# An antibody Fv against a Treponema DUF4160 domain-containing protein

Target sequence: MPELKRFDGIVIYLMFNDIKHHNKPHVHVFYGEFRASVAIDGTILAGEMPAKQLKSVQNWLKRNEEKAYAAWNLAVQNKHFDKIDS

Starting Fv (VH and VL, each numbered sequentially): VH: QVQLVQSGAEVKKPGASVKVSCKASGYIFLDYGIHWVRQAPGQGLEWMGYISPREGSTKYAQNFQDRVTMTRDTSISTAYMELSRLRSDDTAVYYCARRDDDLFKQALSYWGQGTTVTVSS VL: DIVMSQSPSSLSASVGDRVTITCKSSQSIYDAVFGQLALAWYQQKPGKSPKLLIYWADNLESGVPDRFSGSGSGTDFTLTISSLQPEDFATYYCQQYLKGYTFGQGTKLEIK

Co-folded model of the target and the binder:
Amino acid sequence: MPELKRFDGIVIYLMFNDIKHHNKPHVHVFYGEFRASVAIDGTILAGEMPAKQLKSVQNWLKRNEEKAYAAWNLAVQNKHFDKIDS
Amino acid sequence: QVQLVQSGAEVKKPGASVKVSCKASGYIFLDYGIHWVRQAPGQGLEWMGYISPREGSTKYAQNFQDRVTMTRDTSISTAYMELSRLRSDDTAVYYCARRDDDLFKQALSYWGQGTTVTVSS
Amino acid sequence: DIVMSQSPSSLSASVGDRVTITCKSSQSIYDAVFGQLALAWYQQKPGKSPKLLIYWADNLESGVPDRFSGSGSGTDFTLTISSLQPEDFATYYCQQYLKGYTFGQGTKLEIK
């Protein structure tokens, strides 16, 4: 499963199907029926997310920046990556 | 295993309302929206809308916005679709459906068994 | 709303035939979040719930026989059954899921 983290109904996946369209390191974020591509620096690349949940994701990415980039680097090499517990 | 079990068949008169239930099991109910799709006899599938169980927020198809209400009871993992001011052309099988477990797959992978609603004088 | 137009409305075919069903969207259904065309195909037999066959235009759902395939570009999509089997006589629906969830009107596949 490509899941990095799940909290407060938010699910964060690490997928790279869209790398031709988004070459910044990024995650995919899901909340209910909402979905977005969010760069690890917090920028929305595509899609939509309610403001409260987007802020929560951006804060989480800021706290876990180094681990998120490390997971991205493993994923683009088709290597195993662990969930981020923090 | 994911299951969506719907309430039984209903017979209604024009002008009445019907409320169909969809009881979910085998997954975390709050994590997935429940979609409602109907099918009149001999006709195609028609999407009616969805409800997000966590907040109870809804999105309705334009054709149903003034007559449909979707609700849920999170304590019993059940979603409801109520259609008011019934007409004979609301006679249909009503389905609930959910997206796949894999969030990459956004298509509707799980379907209830359907509930036949008959509207006749 | 995004309108989905299927063709043909009905089709008669024999076991072993190659069958193609087409679907056209009224506007682009490219989903930038997934980098994919948001198009699914469903099979429905009389008295049964619809069954997912194809998602993201060309991805085969688990447990679906490999004689089923999907393709598409832009607004034009096809479902192909390479060698029709007796259990494939059913009605087939395309569906977009970019903005809401709209279905094509269906294609009824009957035995000749």

All structures and binding outcomes here were computed, and none was measured.

## VH CDR-H3 and the loops around it

With VH R54F+F104Y and VL Q36N adopted, the binder was predicted to bind about as before. VH F54 kept the arginine's contacts with target G9 and Y31 and added D8. VH Y104 stayed on target M15, but both it and VL N36 lost touch with target N17. The starting design remained the parent.

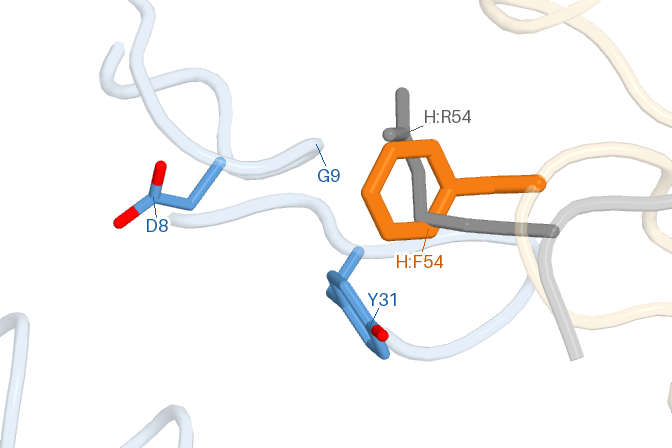
VH R54F beside target D8, G9 and Y31, with the old side chain gray, the new one orange and target residues blue. The close-ups each come from a single predicted structure, whose polar contacts are dashed; the discussion ignores those that don't recur across predictions.

Against the parent, the variant with VH E55M+L103Y and VL V33K had a far looser predicted hold. It could not be placed reliably, so its contacts were unknown. The swaps removed the side chain that hydrogen-bonded to target Y31, added bulk against target V11, Y13 and F30, and brought a positive charge toward target R35. Any of these might have hurt.

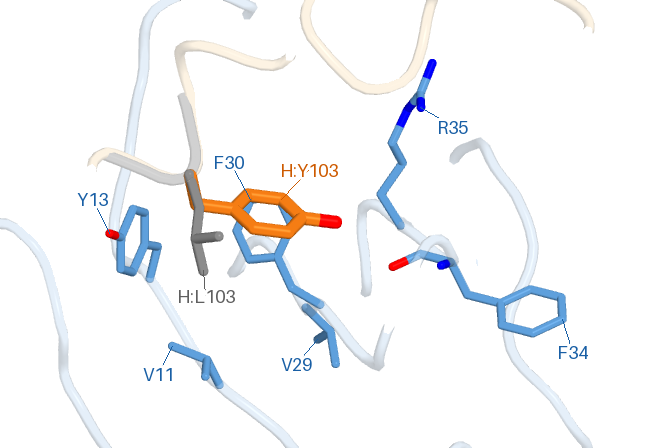
VH L103Y, laid onto the parent's pose, near target V11, Y13 and F30.

For predicted binding, VH F104Y+Q106M with VL Y101T was beneficial. VH Y104 lay against target Y13 and M15, where phenylalanine had met M15 and N17. VH M106 traded a hydrogen bond to target R35 for packing, plausibly because methionine suits the arginine's nonpolar stem. VL T101 gave up a marginal contact with target E33. No swap could be credited alone, and all three entered the new parent.

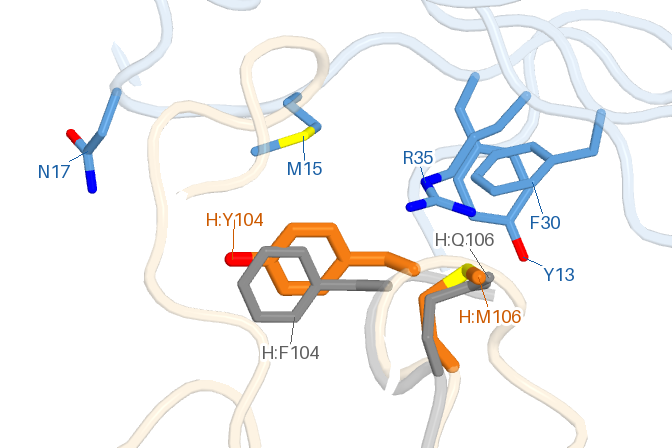
VH F104Y+Q106M with target Y13, M15, N17, F30 and R35.

With VH L103V+M106Y and VL L98D installed, the modelled binder proved inferior. The shorter VH V103 no longer reached target V11, suggesting an underfilled hydrophobic patch. VH Y106 gained target F30, E33 and a hydrogen bond to the F34 backbone, without rescuing the variant. VL D98, like the leucine, only grazed target R35.

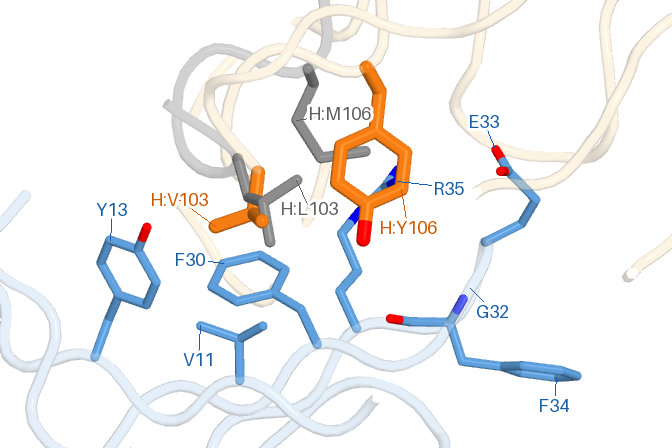
VH L103V+M106Y among target V11, Y13, F30, E33 and R35.

## Target Y31 to S37 and the neighboring surface

VH G33Y+E55L was predicted to make binding much weaker. VH L55 still touched target Y31 but could not hydrogen-bond to it, and VH R54 lost that ring too. VH Y33 met target G32 and E33, where glycine had made no lasting contact, so its bulk may have crowded the site.

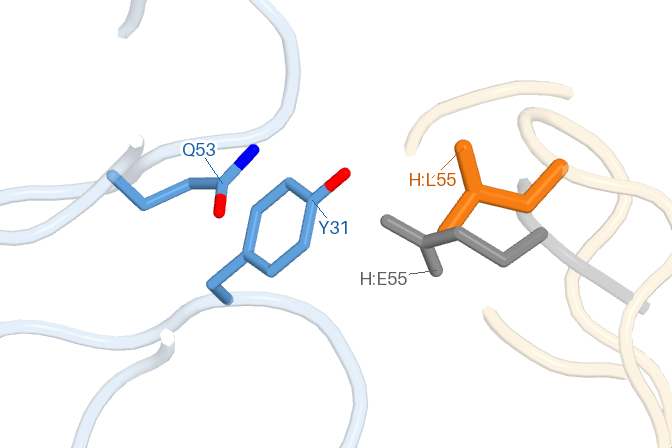
VH E55L beside target Y31 and Q53.

Once VH L103M and VL V33W+F34Y were adopted, the modelled binder bound far more loosely. VH M103 preserved the leucine's contacts. VL W33 lost the backbone hydrogen bond to target S37, and VL Y34 lost target H28. VH H35, Y50 and R99 also lost interactions with target E33, hinting that the larger VL side chains disturbed the fit well beyond their own loop.

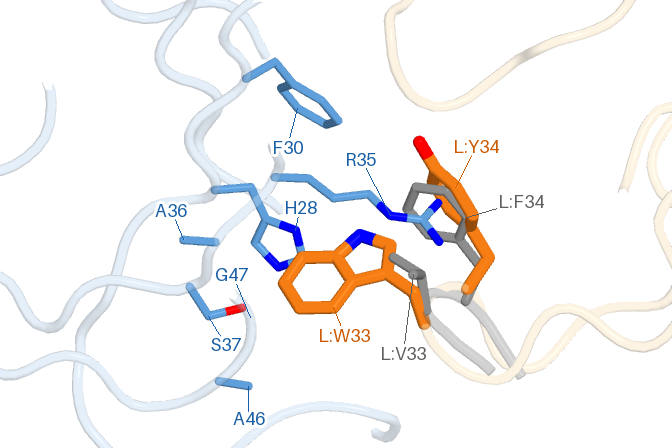
VL V33W+F34Y near target H28, F30, R35 and S37, with the parent laid onto the new pose.

Compared with the parent, VH R99K+Y104K had a looser computed hold. VH K99 kept the salt bridge to target E33 but sat near the like charge of target R35. VH K104 left target M15 for M1 while still touching Y13. The binder shifted, VH D31 ceded its salt bridge with target R6 to VH D102, and VH L103 lost target V11.

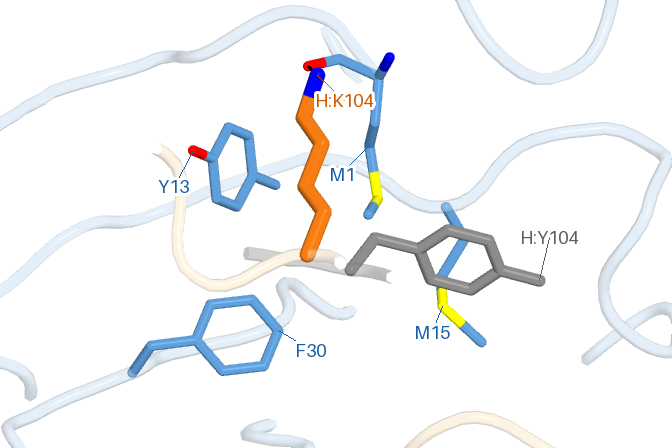
VH Y104K with target M1, Y13, M15 and F30.

For predicted binding, VH D31F+Y50L+Y104F was very harmful. VH F31 merely rested against target R6, where aspartate had formed a salt bridge. VH L50 still met target E33, and VH F104 touched more of the target than tyrosine had. The lost charge pair was a plausible cause, although VH L103 also lost its backbone hydrogen bond to target Y13.

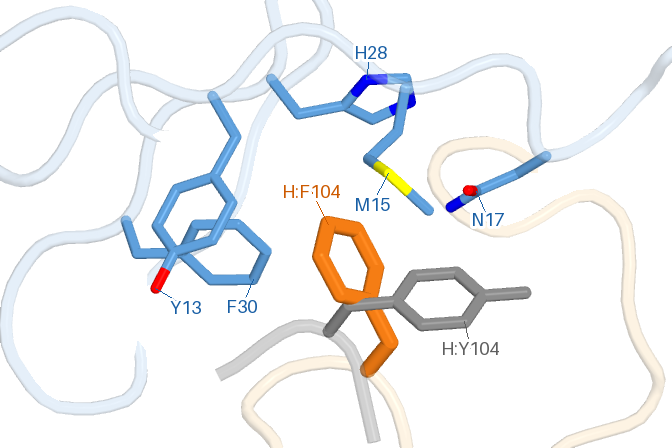
VH Y104F among target Y13, M15, N17 and F30.

With VH R99E+M106E and VL G35L installed, the binder was predicted to be far inferior. VH E106 formed a salt bridge with target R35, and VL L35 gained packing against target D18, H21 and H22. However, VH E99 lost target E33, probably through charge repulsion, and VH H35 lost its hydrogen bond to the same residue.

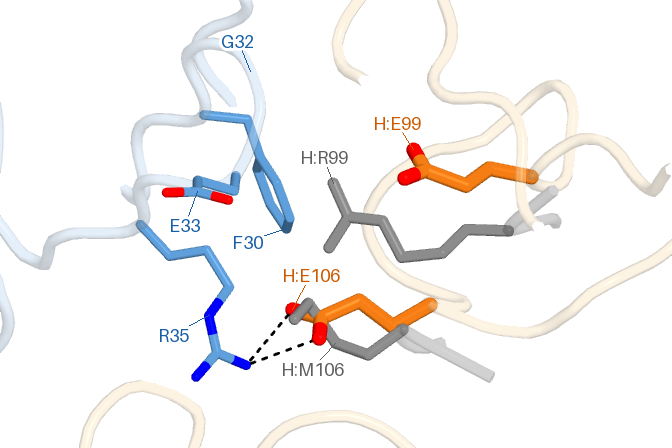
VH R99E+M106E facing target F30, G32, E33 and R35.

In the prediction, VH L103M with VL D31N+V33Q made binding much weaker. Neutral VL N31 could not keep the salt bridge to target R35. VL Q33 hydrogen-bonded to the target A36 backbone but lost target A46 and S37, perhaps being too long and polar for that spot. VH M103 kept its backbone bond to target Y13 but stopped packing against it.

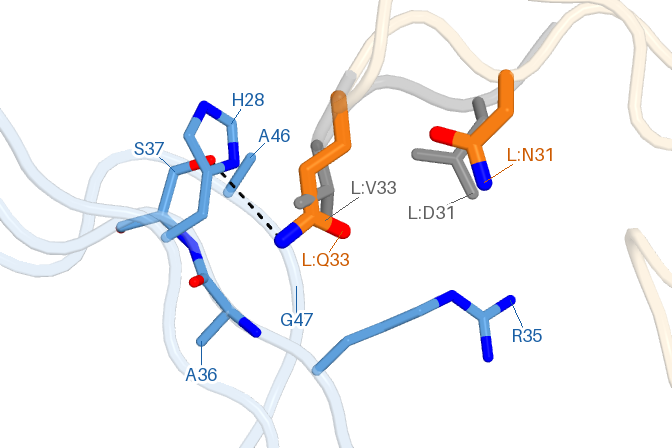
VL D31N+V33Q near target R35, A36, S37 and A46.

Once VH G33R+R99L and VL V33L were adopted, the binder was expected to bind far more loosely. No dependable pose emerged to explain why. In the parent, VH R99 had paired with target E33 and VL V33 had nestled against target R35, A36 and A46, so relocated charge and added bulk were both suspects.

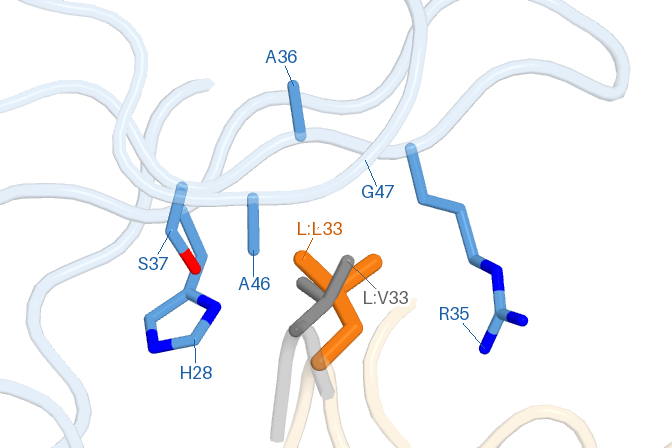
VL V33L beside target R35, A36, S37 and A46.

## The target V11, Y13 and F30 patch

Against the parent, the predicted hold of VH R54L+L103I was looser. VH I103 kept target Y13 and F30 but missed V11, as valine had, suggesting that branching near the backbone suited this patch poorly. VH L54 moved from target Y31 toward D8, and VH E55 lost its hydrogen bond to target Y31.

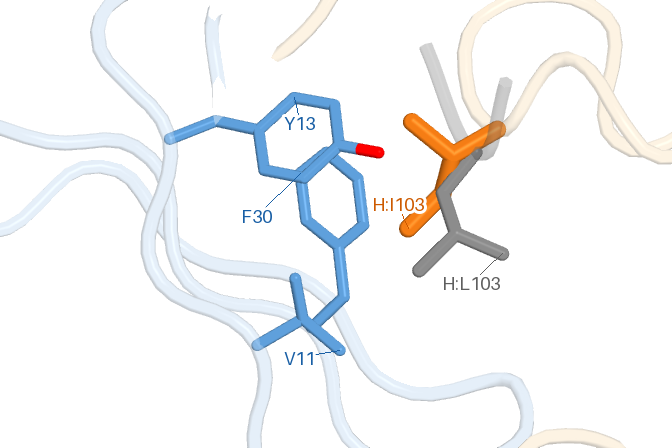
VH L103I against target V11, Y13 and F30.

For computed binding, VH L103F with VL Y30N+D58S was beneficial. VH F103 kept target V11, Y13 and F30 and the backbone bond to Y13, and its ring may have filled this aromatic patch better. VH D102 gained a hydrogen bond to target Y13, while VH H35 lost one to target E33. VL N30 gave up the bond to target H21, and VL position 58 had no stable contact before or after. This variant became the parent.

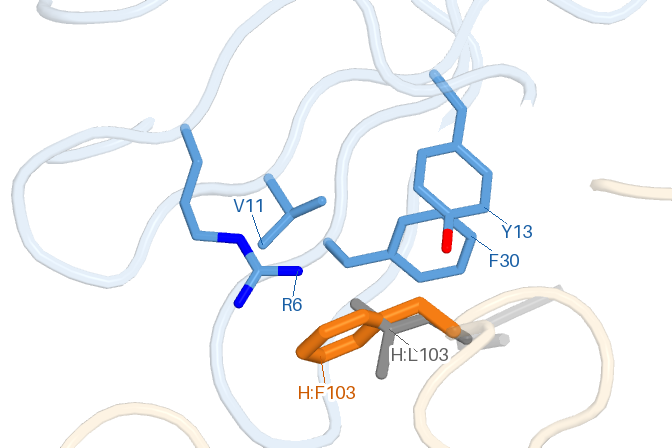
VH L103F with target R6, V11, Y13 and F30.

## VH CDR-H1 and CDR-H2 near target R6 and Y31

With VH Y50L+R54H installed, the modelled binder proved superior and became the parent. VH L50 only brushed target E33, and VH H54 kept target D8 but left Y31. The smaller side chains may have let the loop resettle: VH P53 gained target G9 and a backbone hydrogen bond to target Y31, and VH Y32 bonded to target R6. The gain came even though VH E55 left target Y31 and VH R99 lost its salt bridge with target E33.

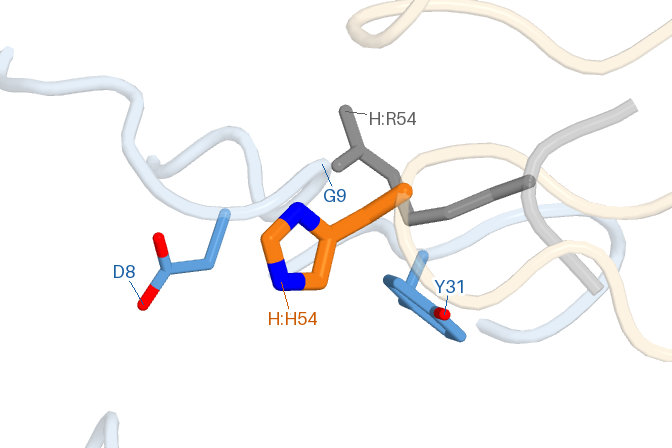
VH R54H beside target D8, G9 and Y31.

VH Y32K+R99T was predicted to make binding much weaker. VH K32 lost the hydrogen bond to target R6, whose charge may have repelled it. VH T99 was probably too short to reach the target G32 backbone as arginine had. VH P53 also came away from target G9 and Y31.

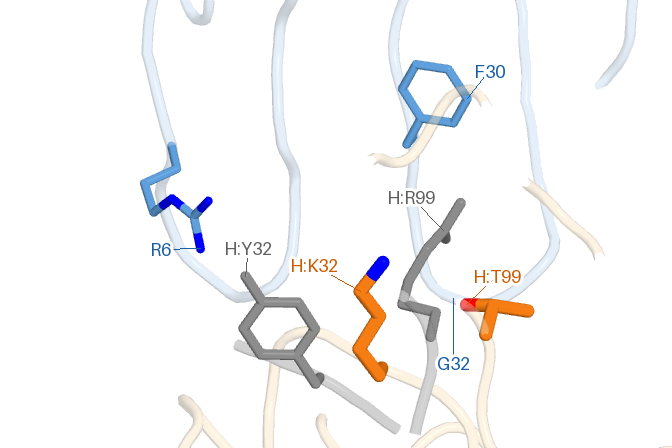
VH Y32K+R99T with target R6, F30 and G32.

Once VH Y32E+P53T+E55Y was adopted, the binder was predicted to bind far more loosely. Its placement was too uncertain to reveal new contacts. The swaps replaced the parent's partners for target R6 (VH Y32), target G9, Y31 and G32 (VH P53), and target K52 and Q53 (VH E55), so the loss could not be assigned to one.

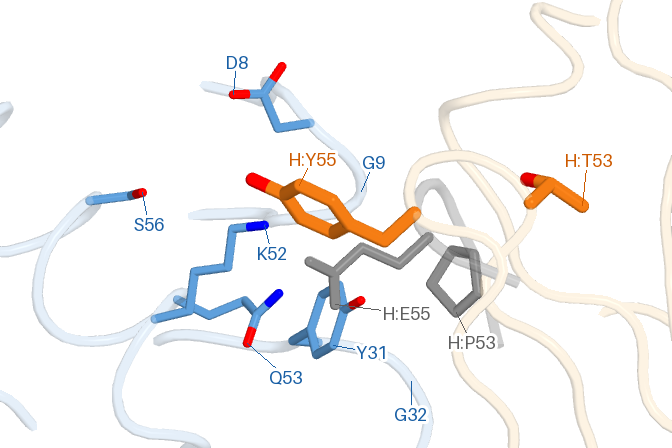
VH P53T+E55Y near target G9, Y31, G32, K52 and Q53.

## The whole interface

The best design carried VH Y50L+R54H+L103F+F104Y+Q106M and VL Y30N+D58S+Y101T. Its interface was modelled with confidence, and it was predicted to bind far better than the starting Fv.

Its sequence: VH: QVQLVQSGAEVKKPGASVKVSCKASGYIFLDYGIHWVRQAPGQGLEWMGLISPHEGSTKYAQNFQDRVTMTRDTSISTAYMELSRLRSDDTAVYYCARRDDDFYKMALSYWGQGTTVTVSS VL: DIVMSQSPSSLSASVGDRVTITCKSSQSINDAVFGQLALAWYQQKPGKSPKLLIYWASNLESGVPDRFSGSGSGTDFTLTISSLQPEDFATYYCQQYLKGTTFGQGTKLEIK

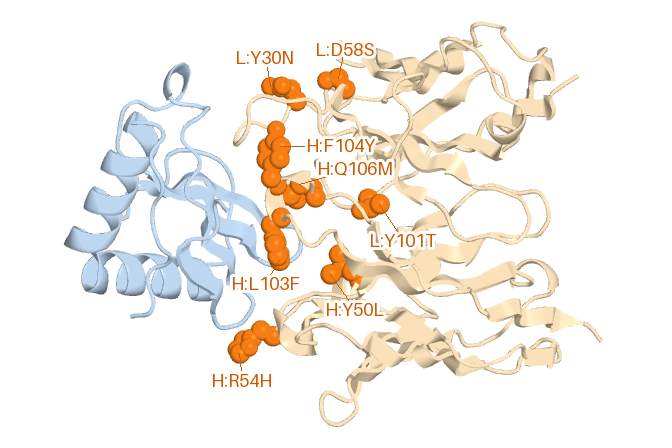
The final complex, with the target pale blue, the binder pale orange and side chains that differ from the start as orange spheres.

The predictions favored a hydrophobic center: phenylalanine at VH 103 over target V11, Y13 and F30, tyrosine at VH 104 on target M15, and methionine at VH 106 against target F30 and R35. Alongside, compact VL V33 fitted target R35, A36 and A46, and aromatic VL F34 covered target H28 and F30.

Around that center they favored complementary charges, pairing VH D31 with target R6, VL D31 with target R35, VH E55 with target K52 and VH K59 with target E33. Hydrogen bonds joined VH Y32, the P53 backbone, R99 and D102 to target R6, Y31, the G32 backbone and Y13, respectively.

They disfavored variants that replaced VH R99, neutralized either chain's D31, enlarged VH G33 or VL V33, or put valine or isoleucine at VH 103. Because every variant combined swaps, these single-position preferences remained inferences.